# Side-chain replacements in an antibody Fv modelled against a Butyrivibrio HTH domain-containing protein

The starting design, an antibody Fv, had no reliably defined position on its target, an HTH domain-containing protein from Butyrivibrio. All structures and binding effects described here were computed and would need laboratory confirmation.

Target sequence: MMIRSTDKAARLLCINEYLNTGKNINLQSLADDFGVSKRTIQRDMDEIKAFYANEIVREGKYRNVYFDKRTNSYRLD

Starting design: VH: QVQLQESGPELVKPGASVKISCKASGYTLKNYIISWVKQSNGKSLEWIGIITLGEGVTNYNQKFKGKATLTVDQASSTAYMQLNSLTSEDSAVYYCVRLASSPSESPYWGQGTTLTVSS VL: DIVLTQSPSSIYASLGERVTLTCKASQDISSLVNWFQQKPGKSPKTLIYRADNLDDGVPSRFSGGGSGQDYSLTISSLEFEDIGIYYCLQYLTLPLTFGGGTRLEIK

Here is the predicted structure of the unmutated complex.
Amino acid sequence: MMIRSTDKAARLLCINEYLNTGKNINLQSLADDFGVSKRTIQRDMDEIKAFYANEIVREGKYRNVYFDKRTNSYRLD
Amino acid sequence: QVQLQESGPELVKPGASVKISCKASGYTLKNYIISWVKQSNGKSLEWIGIITLGEGVTNYNQKFKGKATLTVDQASSTAYMQLNSLTSEDSAVYYCVRLASSPSESPYWGQGTTLTVSS
Amino acid sequence: DIVLTQSPSSIYASLGERVTLTCKASQDISSLVNWFQQKPGKSPKTLIYRADNLDDGVPSRFSGGGSGQDYSLTISSLEFEDIGIYYCLQYLTLPLTFGGGTRLEIK
């Protein structure tokens, strides 16, 4: 049985896995892959950024998601 | 455009407490990290602690635990720092700083709040 | 804690001169260093972030460089408005730590 493409928890986990493997990812590619709007993916990226912001504070190590204009993609630093 | 507006200067007596505010404006604020920095005349800068505007998660410089308490009000996008048991050693300029959340963003400094503790 | 040592502590230089400030970290900080300028009575202004990225609105005569433990800020041609104190800040790990500053004056 297919995982529902709109399942937020699964989608967030997948996006986070992509980021941790060093892949360059962009909003339109993610929207197409998950069958959701770019706005939904933007909200997902905002949630992932908030997660890493909290981790910076809890763990004391700076690591965050950013948009790289040169590659038109999101990356984890 | 991100902007940070700190509360105005404070003149207080030893032993009192003070609460300094840092109001953020701009786009989605829940992923902002607000840092607090003390600058004493003739001394280097000291980091006090950080807080996330979203969940209010904190981390403090050990030196300032018990002295400083950081909180947020999400509804007003305002970070607060309360300083307790004030002494003349607490007289300084206090800055809030939005830390960079990406390589395409730089830290942004508030205008500073001057605190004078006088007997 | 990561210690940042700035040198020199003061610079007296002429207009148009090339000026280089240094910031040495007690350990590798992976280019996670910012440079900022503070003029008397003013709030700090970020010049360079992540070692070598010029902040928006900062004149192109400013540049950053270095890697590992050794970082620098260069002003290619000193102007009168560049008077002030320059600090480095590391943000690899908490606690955040600052250099002691370099005071820049024009003779």

Binder residues are labelled VH or VL and numbered sequentially along each chain. Each candidate was built from, and compared with, the best design so far, called the reference.

## VH p.Asn31Tyr

With VH p.Asn31Tyr, the Fv was far more likely to bind, by the model. It now adopted a defined pose, with Tyr31 in CDR-H1 lying against target Asp46, Glu47 and Ala50. The broad ring probably covered this helical surface better than the small amide could. This candidate became the reference.

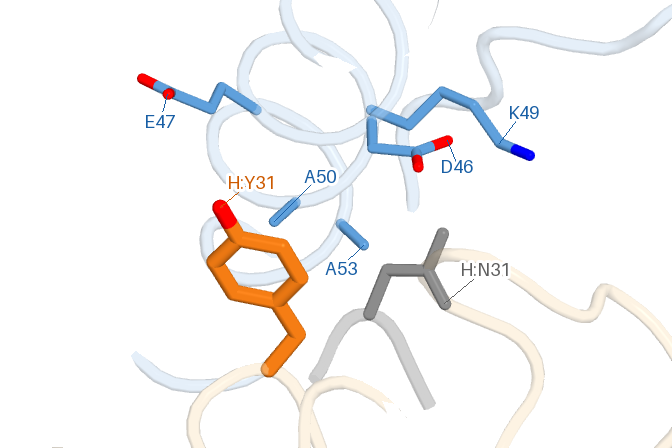
VH p.Asn31Tyr near target Asp46, Glu47 and Ala50, with the old side chain gray, the new one orange and target residues blue. Here and below, any dashes link polar atoms that lie close in one sampled model; some don't hold up in repeat predictions, and the text doesn't count them.

## VH p.Glu105Arg

Computed binding fell sharply with VH p.Glu105Arg. Glu105 in CDR-H3 had only grazed target Asn64, Val65 and Tyr66, yet the candidate had no dependable pose. Those light contacts did not explain the loss, although reversing the charge may have disturbed the loop.

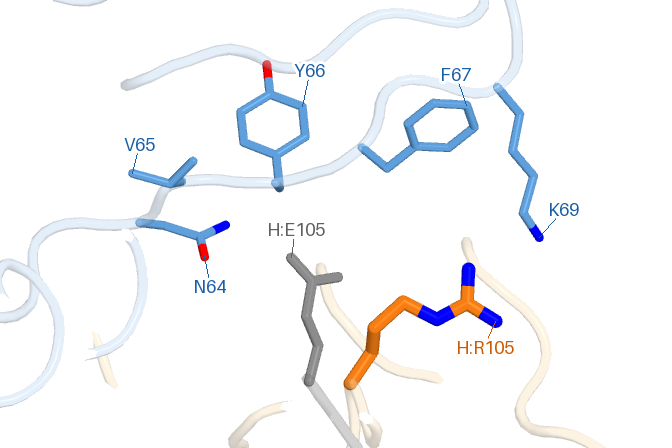
VH p.Glu105Arg, laid onto the earlier pose, near target Asn64, Val65 and Tyr66.

## VH p.Tyr31Arg, p.Ile50Leu, p.Val57Ser and p.Glu105Gln

These four replacements greatly underperformed the reference in silico, leaving the pose unresolved. They removed the VH Tyr31 ring and the Glu105 charge, and altered CDR-H2, where Ile50 had met target Val57 and VH Val57 had met target Val57 and Arg58. Lost nonpolar contact was a plausible cause, but no replacement could be singled out.

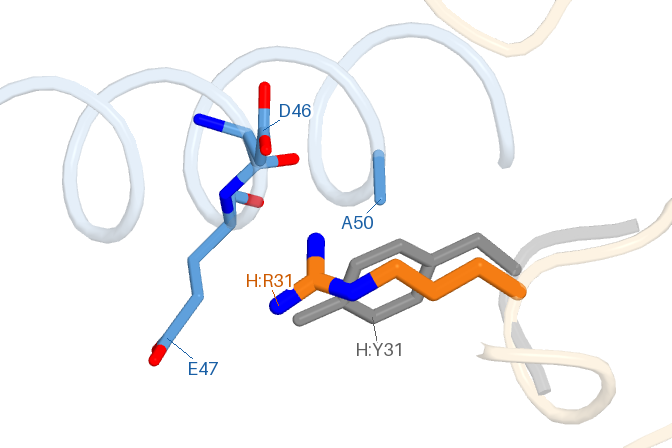
VH p.Tyr31Arg, laid onto the earlier pose, near target Asp46, Glu47 and Ala50.

## VH p.Pro103Ile

VH p.Pro103Ile was predicted to be very harmful. Pro103 in CDR-H3 had brushed target Asp46 and Lys49, and with isoleucine the Fv could not be placed reliably. Proline restricts the backbone, so it may have held this version of the loop in shape.

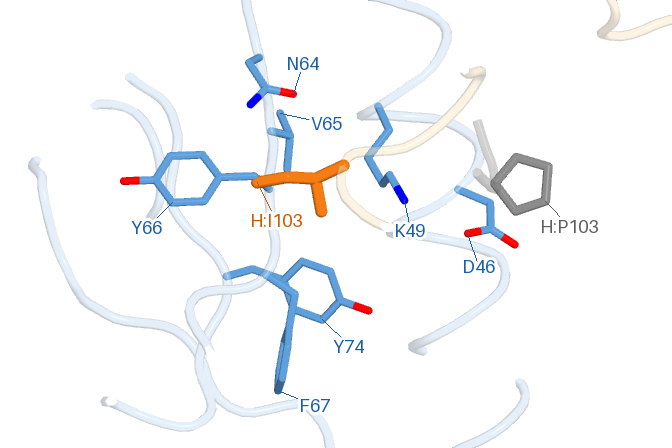
VH p.Pro103Ile, laid onto the earlier pose, with target Asp46, Lys49 and Asn64 to Phe67.

## VL p.Thr93Leu

VL p.Thr93Leu made binding much less likely, by the model. Thr93 in CDR-L3 had sat at the edge of target loop residues Gly60 and Lys61, and the larger, nonpolar leucine left the pose uncertain. Such marginal contacts offered no clear explanation.

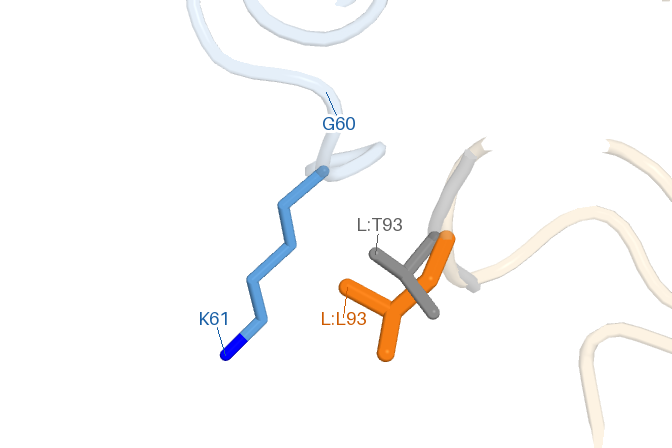
VL p.Thr93Leu near target Gly60 and Lys61.

## VH p.Ile50Asn, p.Ser102Asn and p.Pro103His with VL p.Leu96Tyr

This combination was expected to hurt badly, and it yielded no settled pose. In the reference, VH Ser102 had hydrogen-bonded to the target Asp46 backbone and rested against Lys49 and Ala50, while VH Ile50 had met target Val57. VH Pro103 and VL Leu96 had made only faint contact, the latter with target Ile56. Added polarity or bulk could have been responsible, but the effects were inseparable.

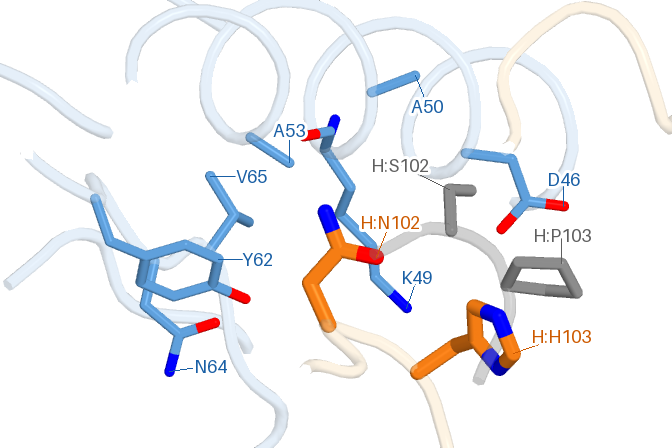
VH p.Ser102Asn and p.Pro103His, laid onto the earlier pose, with target Asp46, Lys49 and Ala50.

## VH p.Glu105Thr

Computed binding went down with VH p.Glu105Thr. Threonine made no lasting target contact, although VH Lys30 gained a salt bridge with target Glu47 and VH Pro103 reached target Tyr66. Every substitute for Glu105 had accompanied a decline, suggesting an indirect role for the glutamate.

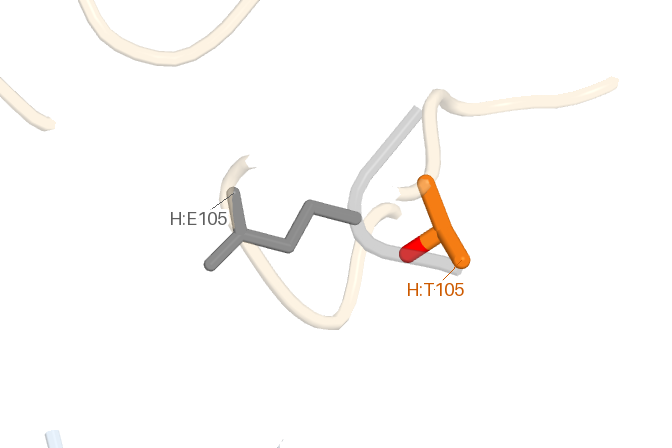
VH p.Glu105Thr, with the old binder laid onto the new pose and no target residue close enough to draw.

## VH p.Ser101Ala, p.Ser102Asp and p.Pro103Val with VL p.Tyr91Trp

Together, these replacements outperformed the reference in silico and were carried forward. VH Ala101 nestled against target Tyr52 and Ala53, whereas serine had only skimmed the target. VH Val103 lay against target Tyr62, Asn64 and Tyr66, and both new residues formed backbone-to-backbone hydrogen bonds with target Val65. VH Asp102 lost the serine's bond to target Asp46 and made only light contacts. VL Trp91 kept the contact with target Tyr62, and VH Lys30 gained a salt bridge with target Glu47.

CDR-H3 appeared to have shifted to pair with the target strand. No replacement earned individual credit, but the contrast with p.Pro103Ile suggested that tolerance at position 103 depended on side-chain size or neighbouring residues.

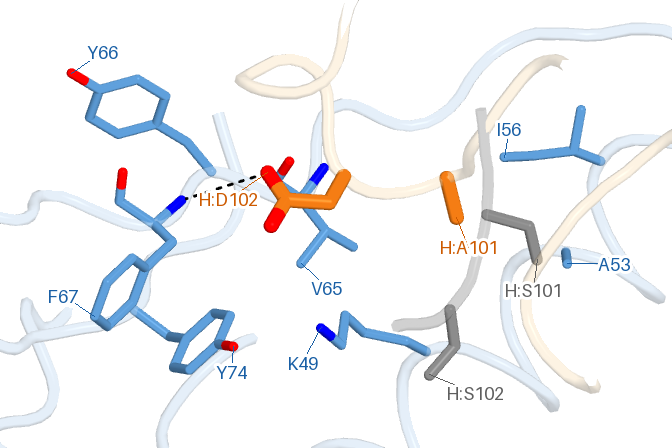
VH p.Ser101Ala and p.Ser102Asp with target Lys49, Ala53, Val65, Tyr66 and Phe67.

## VH p.Ile33Thr

A steep drop in computed binding followed VH p.Ile33Thr. Ile33 in CDR-H1 had covered target Ala53 and Val57, and with threonine the pose became indeterminate. A shorter, hydroxyl-bearing side chain probably matched this hydrophobic patch poorly.

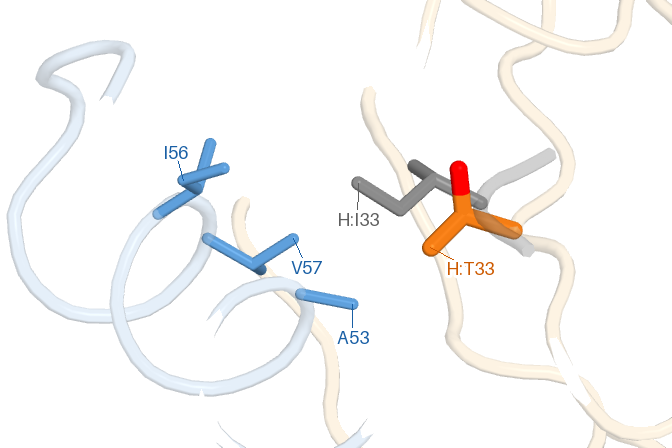
VH p.Ile33Thr, laid onto the earlier pose, near target Ala53, Ile56 and Val57.

## VH p.Ile33Leu

VH p.Ile33Leu was predicted to be helpful and gave the new reference. Leucine retained the contact with target Ala53 but not Val57, and VH Ala101 lost its backbone bond to target Val65. The contacts therefore did not explain the gain. Leucine may have preserved hydrophobic bulk in a shape that was easier to accommodate.

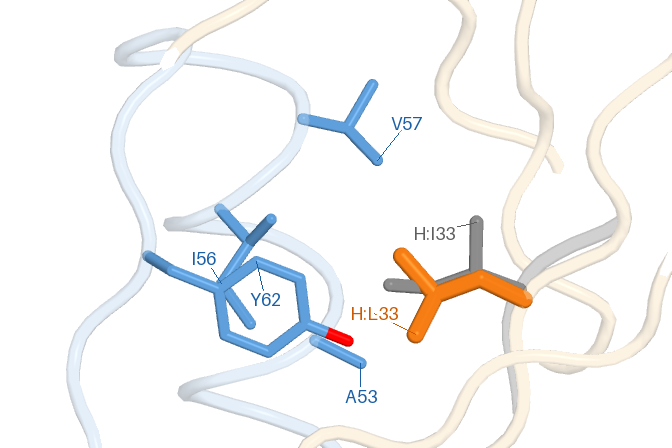
VH p.Ile33Leu near target Ala53, Ile56, Val57 and Tyr62.

## VH p.Leu99Ser

The VH p.Leu99Ser candidate was less likely to bind, by the model. Both residues at this CDR-H3 position only grazed target Tyr62. VH Asp102 gained contact and a salt bridge with target Lys49, while VH Ser104 lost target Tyr66. The larger leucine may have supported the loop's shape.

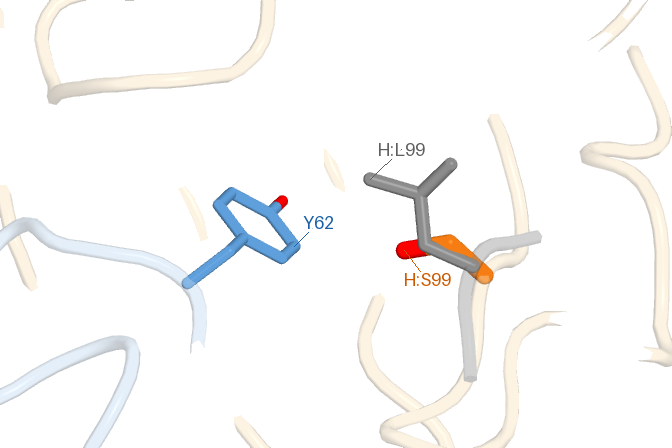
VH p.Leu99Ser beside target Tyr62.

## VH p.Lys30Arg, p.Leu33Phe and p.Ser104Asn with VL p.Leu32Val

This set underperformed in silico. VH Arg30 kept the salt bridge with target Glu47 but lost Asp46, and VH Phe33 spread from target Ala53 onto Ile56 and Val57. VH Asn104 loosened the contact with target Tyr66, while VL Val32 in CDR-L1 met target Tyr62 instead of Asn64.

VH Val103 exchanged its backbone bond with target Val65 for bonds to Tyr62 and Asn64. VH Asp102 lost a hydrogen bond to the target Phe67 backbone, and VH Ala101 left target Ala53. Disrupted strand pairing may have outweighed the wider hydrophobic coverage, though no single replacement could be blamed.

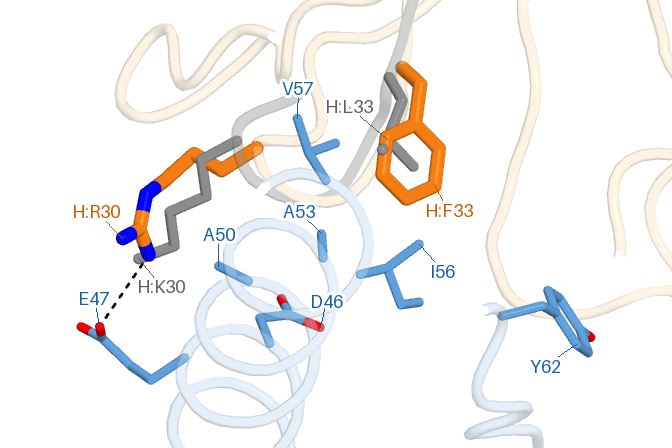
VH p.Lys30Arg and p.Leu33Phe with target Asp46, Glu47, Ala53, Ile56 and Val57.

## VL p.Leu94Trp

VL p.Leu94Trp was expected to hurt. Leu94 in CDR-L3 had rested against target Gly60 and shared a backbone hydrogen bond with it. Tryptophan kept both interactions and added target Ile56 and Tyr62, but VH Ser104 lost target Tyr66. The bulky ring may have nudged the Fv out of position.

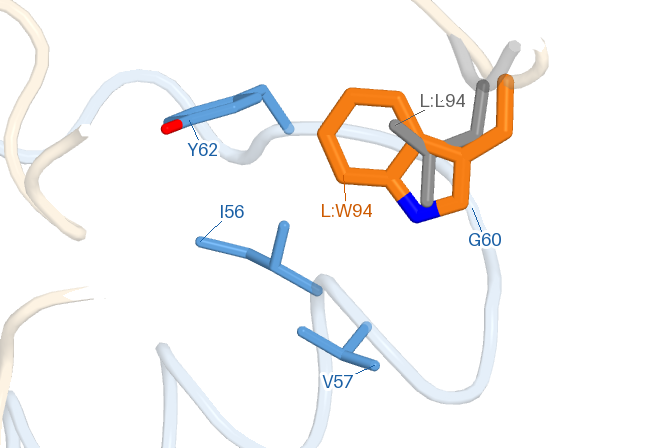
VL p.Leu94Trp near target Ile56, Gly60 and Tyr62.

## VL p.Leu94Tyr

With VL p.Leu94Tyr, computed binding went far down. Tyrosine hydrogen-bonded to the target Ile56 backbone and touched Val57 and Gly60, but the backbone bond to Gly60 disappeared. So did the bonds from VH Asp102 and Val103 to target Phe67 and Val65, and the contact of VH Thr52 with target Ala53. These losses may explain why it fared worse than tryptophan.

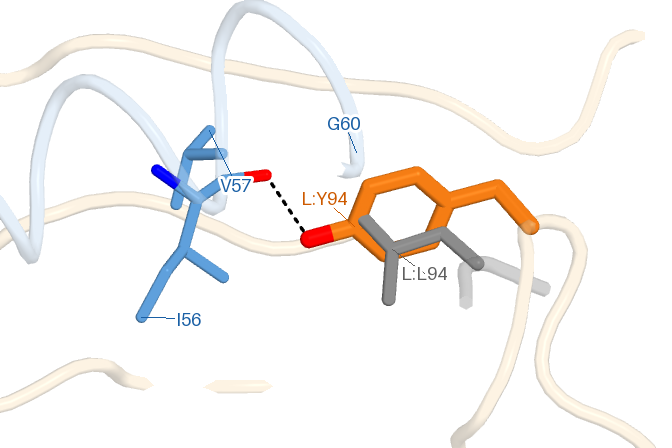
VL p.Leu94Tyr near target Ile56, Val57 and Gly60.

## VH p.Tyr31Met, p.Ile50Met and p.Val103Ser with VL p.Leu94Met

These replacements were jointly predicted to be highly harmful. VH Met31 touched only target Lys49, whereas tyrosine had also covered Asp46 and Ala50. VH Ser103 lost all steady contact, including the bond to target Val65. VH Lys30 left target Asp46, and VH Asp102 lost its bond to target Phe67.

VH Met50 still met target Val57, now joined by VH Leu33, and VL Met94 kept Gly60 while adding Ile56. The losses at VH positions 31 and 103 were plausible but unisolated causes.

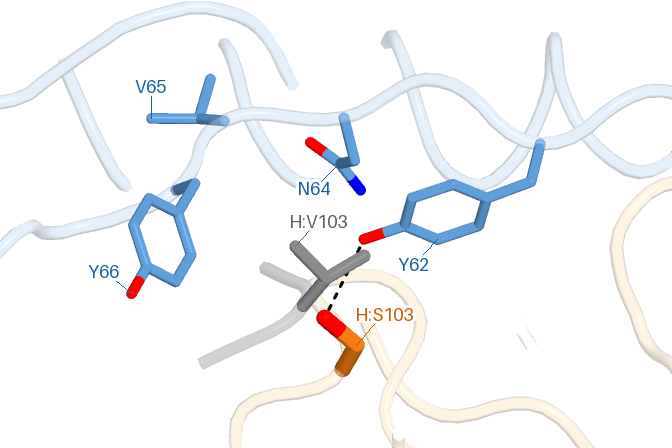
VH p.Val103Ser near target Tyr62, Asn64, Val65 and Tyr66.

## Final design and the target's preferences

The best design carried VH p.Asn31Tyr, p.Ile33Leu, p.Ser101Ala, p.Ser102Asp and p.Pro103Val with VL p.Tyr91Trp. It had a confidently modelled interface and far outperformed the start in silico.

Final sequence: VH: QVQLQESGPELVKPGASVKISCKASGYTLKYYLISWVKQSNGKSLEWIGIITLGEGVTNYNQKFKGKATLTVDQASSTAYMQLNSLTSEDSAVYYCVRLAADVSESPYWGQGTTLTVSS VL: DIVLTQSPSSIYASLGERVTLTCKASQDISSLVNWFQQKPGKSPKTLIYRADNLDDGVPSRFSGGGSGQDYSLTISSLEFEDIGIYYCLQWLTLPLTFGGGTRLEIK

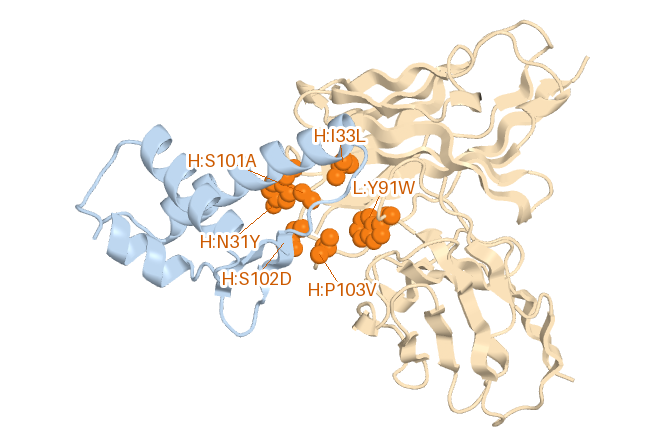
The final complex, with the target pale blue, the binder pale orange and side chains that differ from the start as orange spheres.

Along the target helix, the predictions favored an aromatic ring at VH 31 over Asp46, Lys49 and Ala50, and leucine at VH 33 against Ala53. In the best design, VH Lys30 paired with target Glu47, and nonpolar VH Ile50 and Val57 covered target Val57. VH Thr52 and Glu55 hydrogen-bonded to target Asn54, with Glu55 also forming a salt bridge to target Arg58.

At the target strand and loop, the predictions favored VH Ala101, Asp102 and Val103 with VL Trp91 as a set. Compact nonpolar side chains met target Tyr52 and Tyr66, the tryptophan met Tyr62, and hydrogen bonds engaged the Val65 and Phe67 backbone. VL Leu92 and Leu94 added backbone bonds to target Tyr62 and Gly60.

The predictions disfavored small polar residues at VH 33 and 99, aromatic rings at VL 94, leucine at VL 93 and replacement of VH Glu105. Extra side-chain contacts tended not to help when they came at the cost of the CDR-H3 fit against the target strand.